Varying an antibody Fv against indole-3-glycerol-phosphate synthase

The target is indole-3-glycerol-phosphate synthase from Terriglobia, possibly just one domain of it: MAALVEVHDGEELARAVDSGAEILGVNNRDLHTFRVSLDTSLRLAEAIPAGALRVSESGIHSADDIRLLRGAGYQAFLVGEHLMLAPDPAAALRELRT

The starting Fv, numbered sequentially along each chain: VH: DVQLQESGPSLVKPSQTLSLTCSVTGDSIRNNYWSWIRKFPGNRLEYMGYVLYDGSTRYNPSLKSRISITRDTSKNQYYLDLNSVTTEDTATYYCANGLTSYWGQGTLVTVSA VL: DIVLTQSPATLSVTPGNSVSLSCRASQSVFNFLHWYQQKSHESPRLLIKARNKLASGIPSRFSGSGSGTDFTLSINSVETEDFGMYFCQQRLNSISTFGGGTKLEIK

The predicted pose of the binder on its target:
Amino acid sequence: MAALVEVHDGEELARAVDSGAEILGVNNRDLHTFRVSLDTSLRLAEAIPAGALRVSESGIHSADDIRLLRGAGYQAFLVGEHLMLAPDPAAALRELRT
Amino acid sequence: DVQLQESGPSLVKPSQTLSLTCSVTGDSIRNNYWSWIRKFPGNRLEYMGYVLYDGSTRYNPSLKSRISITRDTSKNQYYLDLNSVTTEDTATYYCANGLTSYWGQGTLVTVSA
Amino acid sequence: DIVLTQSPATLSVTPGNSVSLSCRASQSVFNFLHWYQQKSHESPRLLIKARNKLASGIPSRFSGSGSGTDFTLSINSVETEDFGMYFCQQRLNSISTFGGGTKLEIK
């Protein structure tokens, strides 16, 4: 059972990769400013090894957000407390609107 | 598959605004982020800034009071405005996708009286 | 700002020989270092991403290595089409910076 390793920036990602992390959660909340942007997931995706499961966390509000993140190679999404997986995370997100 | 093409004037007078358009085909500018980069005489490259999927922007601090990057998603275009130019802004201007894996052809803009 | 220093500024090589180009960062950029080639009258072309990942369509004679502050682009058995400028770029920060370039020219 592989643990989810959460990262918030490039330094944390590099350390997680060096430690052999198999499941990487890129958290879109900046720990210092508390700003939330999918920019973090988009910029960090290029440094994630092909064999690691890519999870994006925080700031995911719409089907368009999920499509954007899937285009960057993210396979799973933490929305609130729910972990959402392909094939149709947009439908799952709509179900969570309540 | 993605193609980017710069367009705009090749000559701009000092103190005016340099305005360029990047036309994108093969991808939607609603995806990822989209950049402007310039190359000065003497081969120095400068990353100017980018516009994100949601229209928000990030700018090089050296340009932040002069630079504006905007987009029109209906035309699949994004734009560079650089205010108050001087001869030091003479450069070849490139648009590029966020990963800088696709670049436009580049357009030389000369700033001269 | 993270300053990238490329050396040498110019490298002369006979086709068939191998070369290494250096990029040094003023502070650690971990593995967020990319390499580009730019030939005369062309746009930059991405060669290596994230330190050592070969970009799509790039010949395997190109490789990248290093980490932290010291990075190397290696070209095994240089071909005549390889002559031109080579730039490194750090992408650790949202606003990236580029090195000053190395010109690879025929000896």
């Amino acid at each position: 059972m592989a643990a989810l390793v959460e990262v918030h920036d490039g330094e944390e990602l590099a350390r997680a990769v060096d430690s052999g992390a198999e499941i990487l959660g890129v958290n879109n909340r900046d720990l210092h400013t508390f700003r939330v942007s999918l920019d973090t997931s988009l910029r960090l995706a290029e440094a994630i090894p092909a064999g690691a499961l890519r999870v994006s966390e925080s700031g995911i509000h719409s089907a368009d957000d999920i499509r954007l993140l899937r285009g960057a190679g993210y396979q799973a999404f933490l929305v609130g407390e729910h972990l959402m997986l392909a094939p149709d995370p947009a439908a799952a997100l709509r179900e969570l609107r309540t | 598959d993605v193609q980017l093409q710069e367009s705009g004037p090749s000559l701009v007078k000092p103190s005016q605004t340099l305005s360029l358009t990047c036309s994108v085909t093969g991808d939607s500018i609603r995806n990822n982020y989209w950049s402007w980069i310039r190359k000065f005489p003497g081969n120095r490259l400068e990353y100017m800034g980018y516009v994100l999927y949601d229209g928000s922007t990030r700018y090089n601090p050296s340009l932040k009071s002069r630079i504006s990057i905007t987009r029109d998603t209906s035309k699949n275009q994004y734009y560079l405005d650089l205010n108050s130019v001087t001869t030091e802004d003479t450069a070849t201007y490139y648009c590029a996708n966020g990963l800088t894996s696709y670049w436009g052809q580049g357009t030389l803009v000369t700033v001269s009286a | 700002d993270i300053v990238l220093t490329q050396s040498p500024a110019t490298l002369s090589v006979t086709p068939g020989n191998s070369v290494s180009l250096s990029c040094r960062a003023s502070q650690s950029v971990f593995n967020f270092l990319h390499w580009y080639q730019q030939k005369s009258h062309e746009s930059p072309r991405l060669l290596i991403k994230a330190r050592n990942k070969l970009a799509s369509g790039i010949p395997s004679r190109f490789s990248g290595s290093g980490s932290g502050t010291d990075f190397t682009l290696s070209i095994n058995s240089v071909e005549t089409e390889d002559f031109g400028m080579y730039f490194c770029q750090q992408r650790l920060n949202s606003i990236s910076t580029f090195g000053g370039g190395t010109k690879l020219e025929i000896k």

All structures and binding effects described here are computed predictions, and none has been measured.

The first mutant, VH Y33M/L52R/R58E, is inferior to the starting design by the score. VH Arg58 had a salt bridge with target Asp39, whereas glutamate makes no lasting contact. VH Arg52 forms its own bridge to Asp39 but sits near the target's positive Arg35, and VH Met33 trades the tyrosine's contact with target Arg43 for one with Asp39. Moving the positive charge may cost more than it returns.

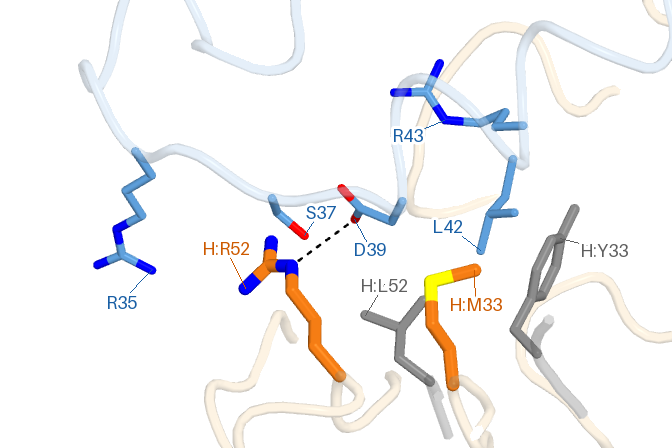
VH L52R and Y33M near target Arg35, Asp39, Leu42 and Arg43, with old side chains in gray, new ones in orange and target residues in blue. In every panel, a dashed line is a polar contact in that particular model; the text follows the consensus of the predictions, so the two can differ.

With VH Y53I and VL F30N/N31M, the result is far inferior by the score. VH Tyr53 lay against target Leu38, Leu42 and Leu68 and hydrogen-bonded to the Leu38 backbone, while VL Phe30 covered target Glu11 and Ala14. The mutant cannot be placed reliably on the target, so its contacts are unknown. Losing two aromatic rings at once is a plausible cause.

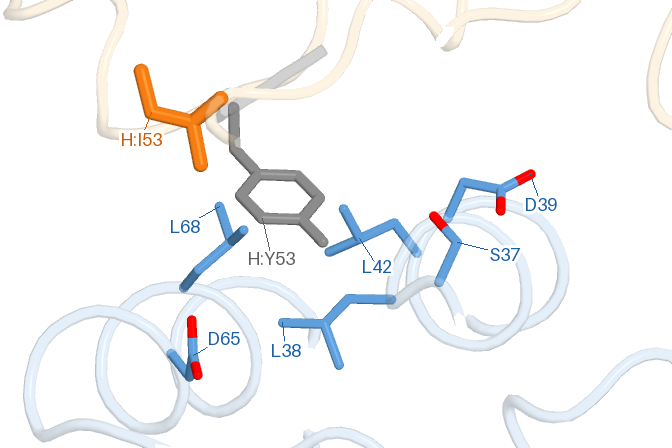
VH Y53I beside target Leu38, Leu42, Asp65 and Leu68.

VL L92K/S94E, in CDR-L3, is inferior by the score. VL Leu92 rested on target Gly10, where the absence of a side chain lets a nonpolar group approach the helix, but lysine only grazes target Arg43. VL Glu94 keeps serine's contact with Arg43 while bringing negative charge near target Asp39, probably an added cost.

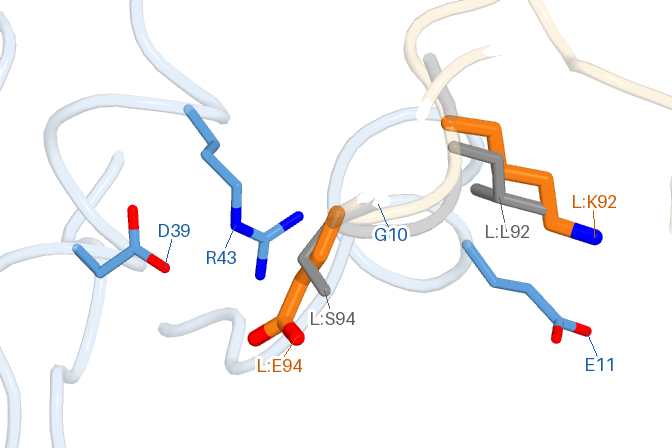
VL S94E and L92K with target Gly10, Asp39 and Arg43.

Combining VH R58A with VL N31Y/S94P gives a mutant that is superior by the score, and it becomes the incumbent. VL Asn31 only brushed target Ala47. Tyrosine spreads over target Ala14, Val17 and Ala47 and hydrogen-bonds to the Ala47 backbone, a natural fit for a ring on small nonpolar residues. VL Pro94 retains the contact with target Arg43, and VH Ala58 gives up the Asp39 salt bridge. Elsewhere, VH Tyr53 switches its hydrogen bond to target Asp65, and VH Ser56 gains one to target Ser37. The new tyrosine looks the likeliest contributor, though it is not tested alone.

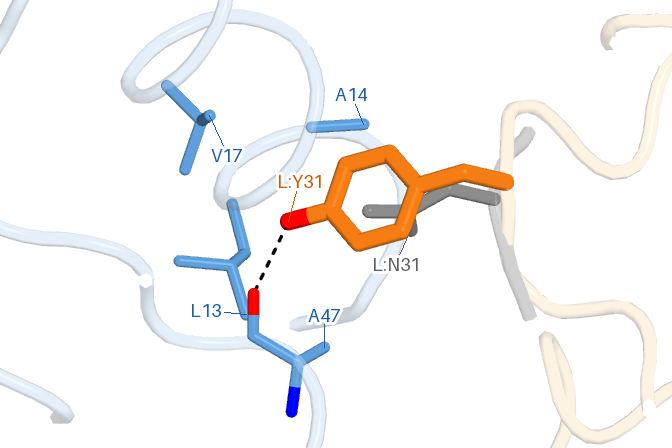
VL N31Y with target Leu13, Ala14, Val17 and Ala47.

By the score, VH R30V/Y53R is far inferior to this incumbent. VH Arg53 keeps the contact with target Leu68, adds a salt bridge to Asp65 and hydrogen-bonds to the Asp64 backbone, while valine loses VH Arg30's faint touch on target Arg67 and Leu68. These contacts do not explain so large a drop, although the tyrosine ring may supply a shape that a flexible arginine cannot.

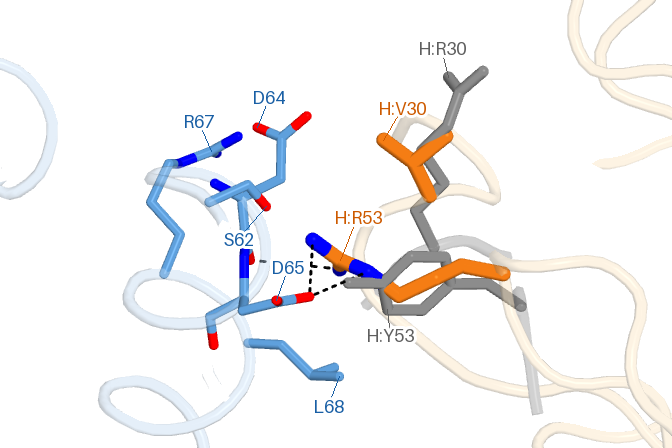
VH Y53R and R30V near target Asp64, Asp65, Arg67 and Leu68.

Pairing VH L99F with VL F32W proves inferior by the score. VL Trp32 keeps phenylalanine's contacts with target Gly10, Leu13 and Ala47, adding Leu44 and a hydrogen bond to the Arg43 backbone. VH Phe99 stays on target Glu46 but exchanges Arg43 for Leu42. Meanwhile VL Tyr31 loses its bond to the Ala47 backbone and finds target Asp18, so the extra bulk may disturb an existing fit.

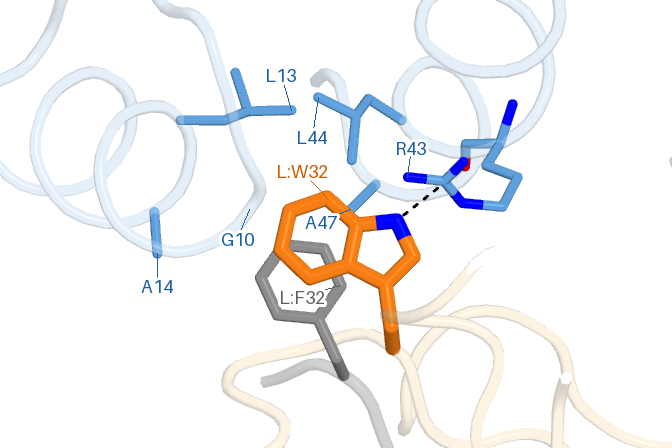
VL F32W among target Gly10, Leu13, Arg43, Leu44 and Ala47.

The mutant carrying VH Y53K/D54N and VL F32Y is far inferior by the score. VH Lys53 touches target Asp64 but loses the tyrosine's hold on Asp65 and Leu68. VH position 54 stays off the target with either residue. VL Tyr32 hydrogen-bonds to the target's Gly10 backbone and trades Leu13 for Leu44. Three different replacements of VH Tyr53 have now accompanied large drops, which suggests that it matters, though each had other substitutions alongside.

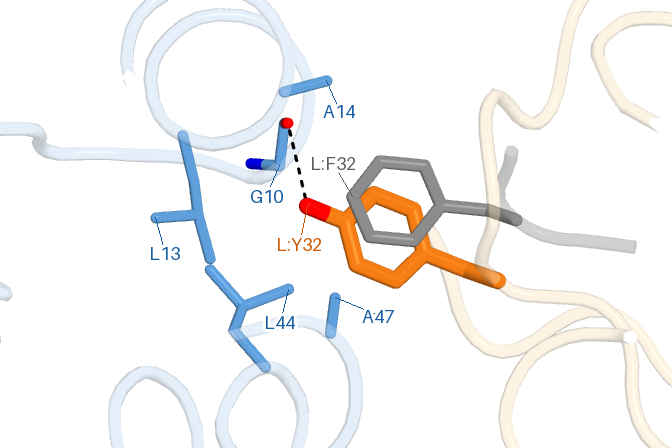
VL F32Y with target Gly10, Leu13, Leu44 and Ala47.

For VL H34S/L92E, the outcome is inferior by the score. The short serine loses the hydrogen bond that VL His34 made to target Glu46, and VL Glu92 only skims target Gly10 and Arg43. Neither a positive nor a negative residue has reproduced leucine's contact with Gly10, consistent with a nonpolar preference there.

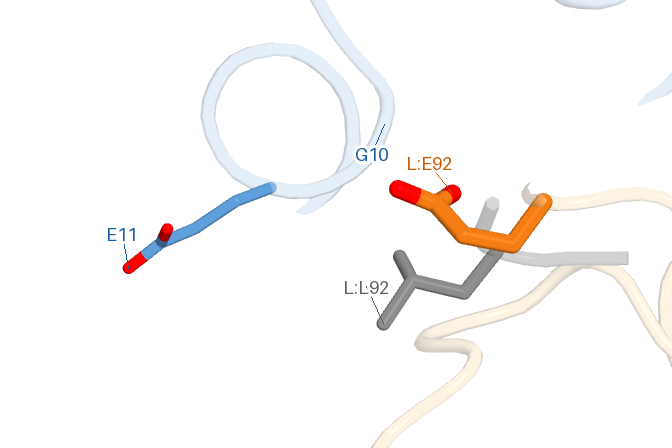
VL L92E near target Gly10 and Glu11.

VH L99S with VL F30V/N93G is inferior by the score. VH Leu99 lay against target Arg43 and Glu46, whereas serine hardly reaches Glu46. VL Val30 keeps target Ala14 but loses Glu11, and VL position 93 remains marginal. The smaller side chains probably leave too much surface uncovered.

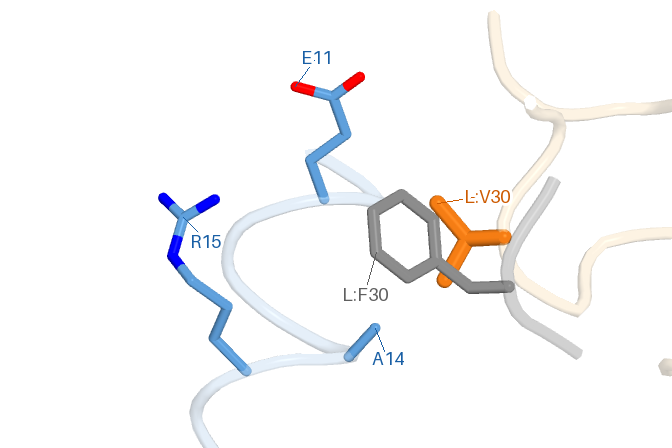
VL F30V beside target Glu11, Ala14 and Arg15.

VH S56V/A58R, in CDR-H2, is superior by the score and takes over as the incumbent. Restoring VH Arg58 brings back the salt bridge to target Asp39, despite the nearby positive charges of target Arg35 and Arg43. VH Val56 replaces serine's hydrogen bond to target Ser37 with close packing. Either could account for the gain, and the result hints that the earlier R58A mutant advanced in spite of its alanine.

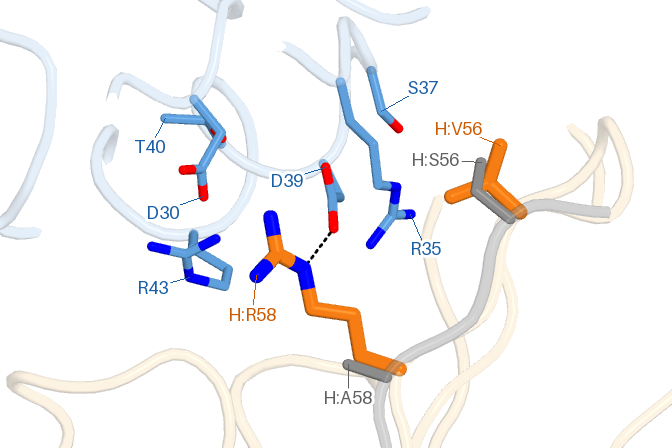
VH A58R and S56V with target Arg35, Ser37, Asp39 and Arg43.

The score puts VH R30V/V56W about level with the incumbent, which stays. In the incumbent, VH Arg30 forms a salt bridge with target Asp64 but lies near Arg67, and valine removes both attraction and repulsion. VH Trp56 contacts target Arg35 and Ser37 and hydrogen-bonds to the latter. Both positions may be tolerant, or a gain may offset a loss. This also points to Y53R as the likelier source of the earlier drop involving R30V.

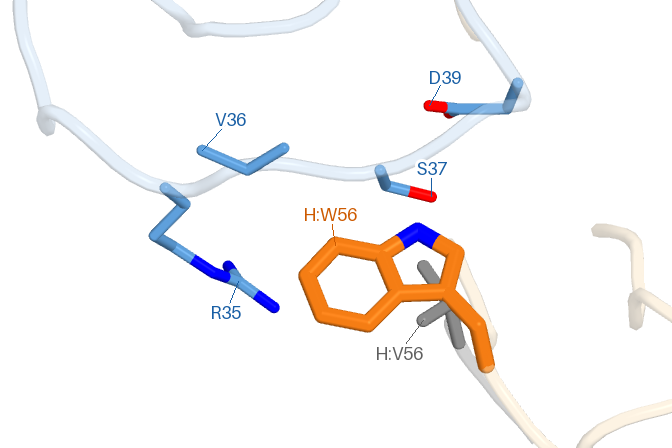
VH V56W near target Arg35, Ser37 and Asp39.

Introducing VH N31W/L99F and VL P94E makes the design inferior by the score. VH Trp31 covers target Asp64, Arg67 and Leu68, where asparagine made little contact. However, VH Phe99 again loses target Arg43, and VL Glu94 again sits near target Asp39. These recurring features may outweigh the added surface.

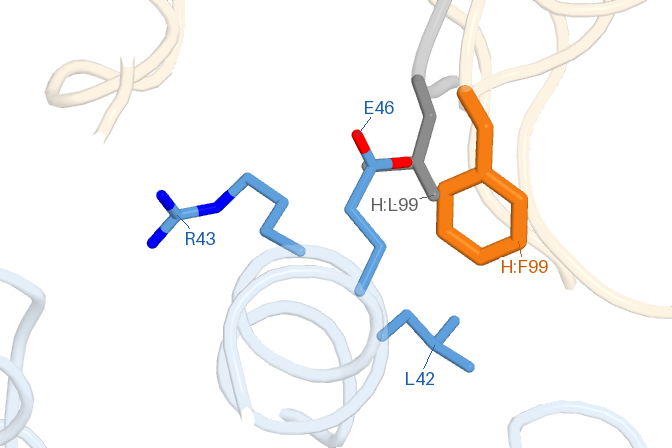
VH L99F with target Leu42, Arg43 and Glu46.

In CDR-H1, VH R30Q/N32G is inferior by the score. Glutamine drops the salt bridge to target Asp64, while glycine, like the asparagine before it, only brushes target Leu42 and Leu68. VH Tyr53 also shifts from target Asp65 back to Leu38. Since an earlier mutant lost the same bridge without falling behind, a looser loop around the glycine is a possible explanation.

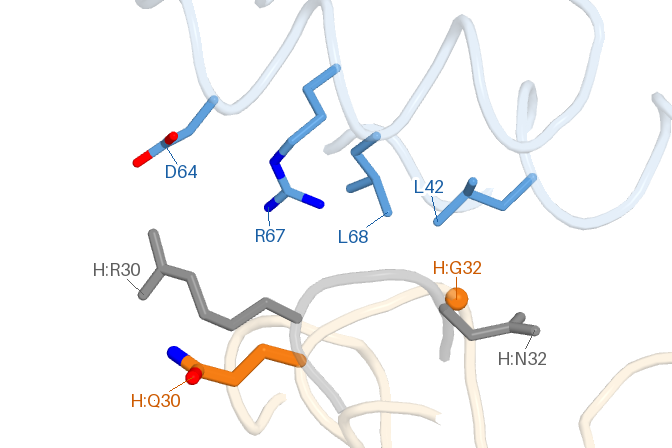
VH R30Q and N32G near target Leu42, Asp64, Arg67 and Leu68.

VH Y33M/L52A/L99I comes out inferior by the score. VH Met33 preserves the contacts with target Leu42 and Arg43 and adds Asp39. But alanine largely gives up VH Leu52's packing against target Leu38 and Asp39, and VH Ile99 touches Arg43 and Glu46 only lightly. Leucine's length and shape seem to suit both sites.

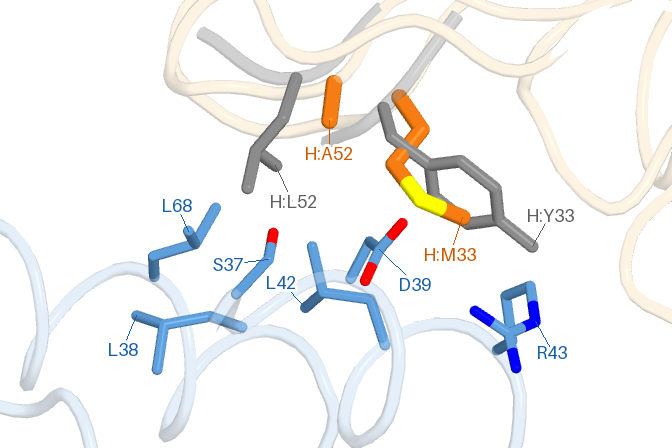
VH Y33M and L52A with target Leu38, Asp39, Leu42 and Arg43.

Judged by the score, VH N31V/T57I is far inferior. VH Val31 firms up a faint contact with target Leu68, isoleucine loses VH Thr57's slight touch on target Arg35, and the VH Arg30 bridge to target Asp64 disappears. Such modest changes leave the size of the drop unexplained.

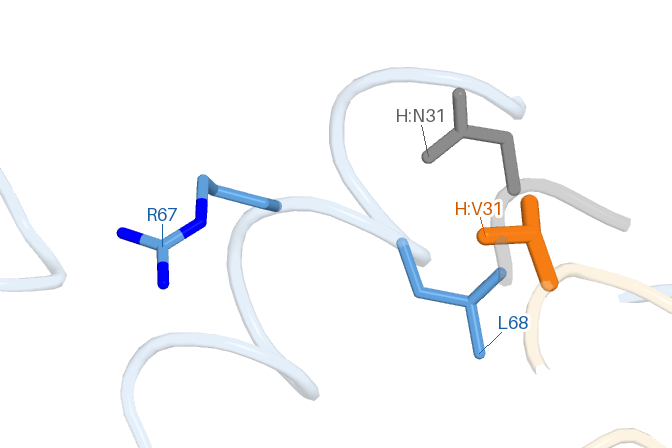
VH N31V beside target Arg67 and Leu68.

The VH N32F/Y33Q mutant is inferior by the score. VH Phe32 settles against target Leu42, which asparagine scarcely reached, but glutamine loses VH Tyr33's packing on Leu42 and Arg43. A ring at the neighboring position apparently does not make up for that loss.

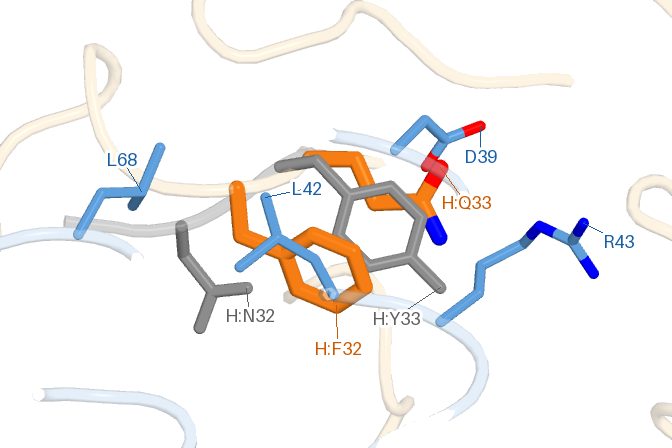
VH Y33Q and N32F with target Asp39, Leu42, Arg43 and Leu68.

The best design overall is therefore the incumbent established by VH S56V/A58R. With VH Arg58 restored, it differs from the start by VH S56V and VL N31Y/S94P. It is far superior to the start by the score, and its predicted interface is moderately confident.

Its sequence is: VH: DVQLQESGPSLVKPSQTLSLTCSVTGDSIRNNYWSWIRKFPGNRLEYMGYVLYDGVTRYNPSLKSRISITRDTSKNQYYLDLNSVTTEDTATYYCANGLTSYWGQGTLVTVSA VL: DIVLTQSPATLSVTPGNSVSLSCRASQSVFYFLHWYQQKSHESPRLLIKARNKLASGIPSRFSGSGSGTDFTLSINSVETEDFGMYFCQQRLNPISTFGGGTKLEIK

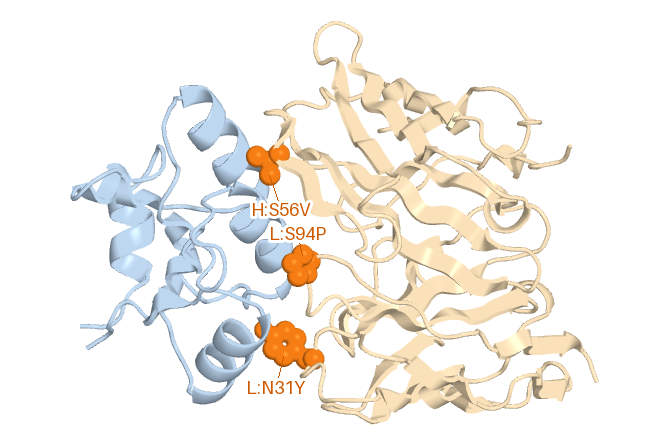
The whole final complex, with the target in pale blue, the binder in pale orange and side chains that differ from the start as orange spheres.

On this target, the predictions favor aromatic and nonpolar cover for the helices, with positive charge aimed at particular carboxylates. VL Phe30, Tyr31, Phe32 and Leu92 cover the target patch formed by Gly10, Glu11, Leu13, Ala14, Val17 and Ala47. Target Asp39 takes a salt bridge from VH Arg58 and a hydrogen bond from VH Tyr50, and target Glu46 pairs with VL Arg91. VH Tyr53 offers a hydroxyl to target Asp65 and a ring to Leu68. VH Tyr33, Leu52 and Leu99, together with VL Pro94, pack along the target helix from Leu38 to Glu46, while VH position 56, over target Ser37, appears to accept valine or tryptophan.

Because every mutant combines substitutions, the cautions for single positions are inferences. The predictions disfavor replacing VH Tyr53 or Tyr33, shrinking VL Phe30, enlarging VL Phe32, exchanging the leucines at VH 52 and 99, placing a charge at VL 92, and putting glutamate near target Asp39 at VL 94.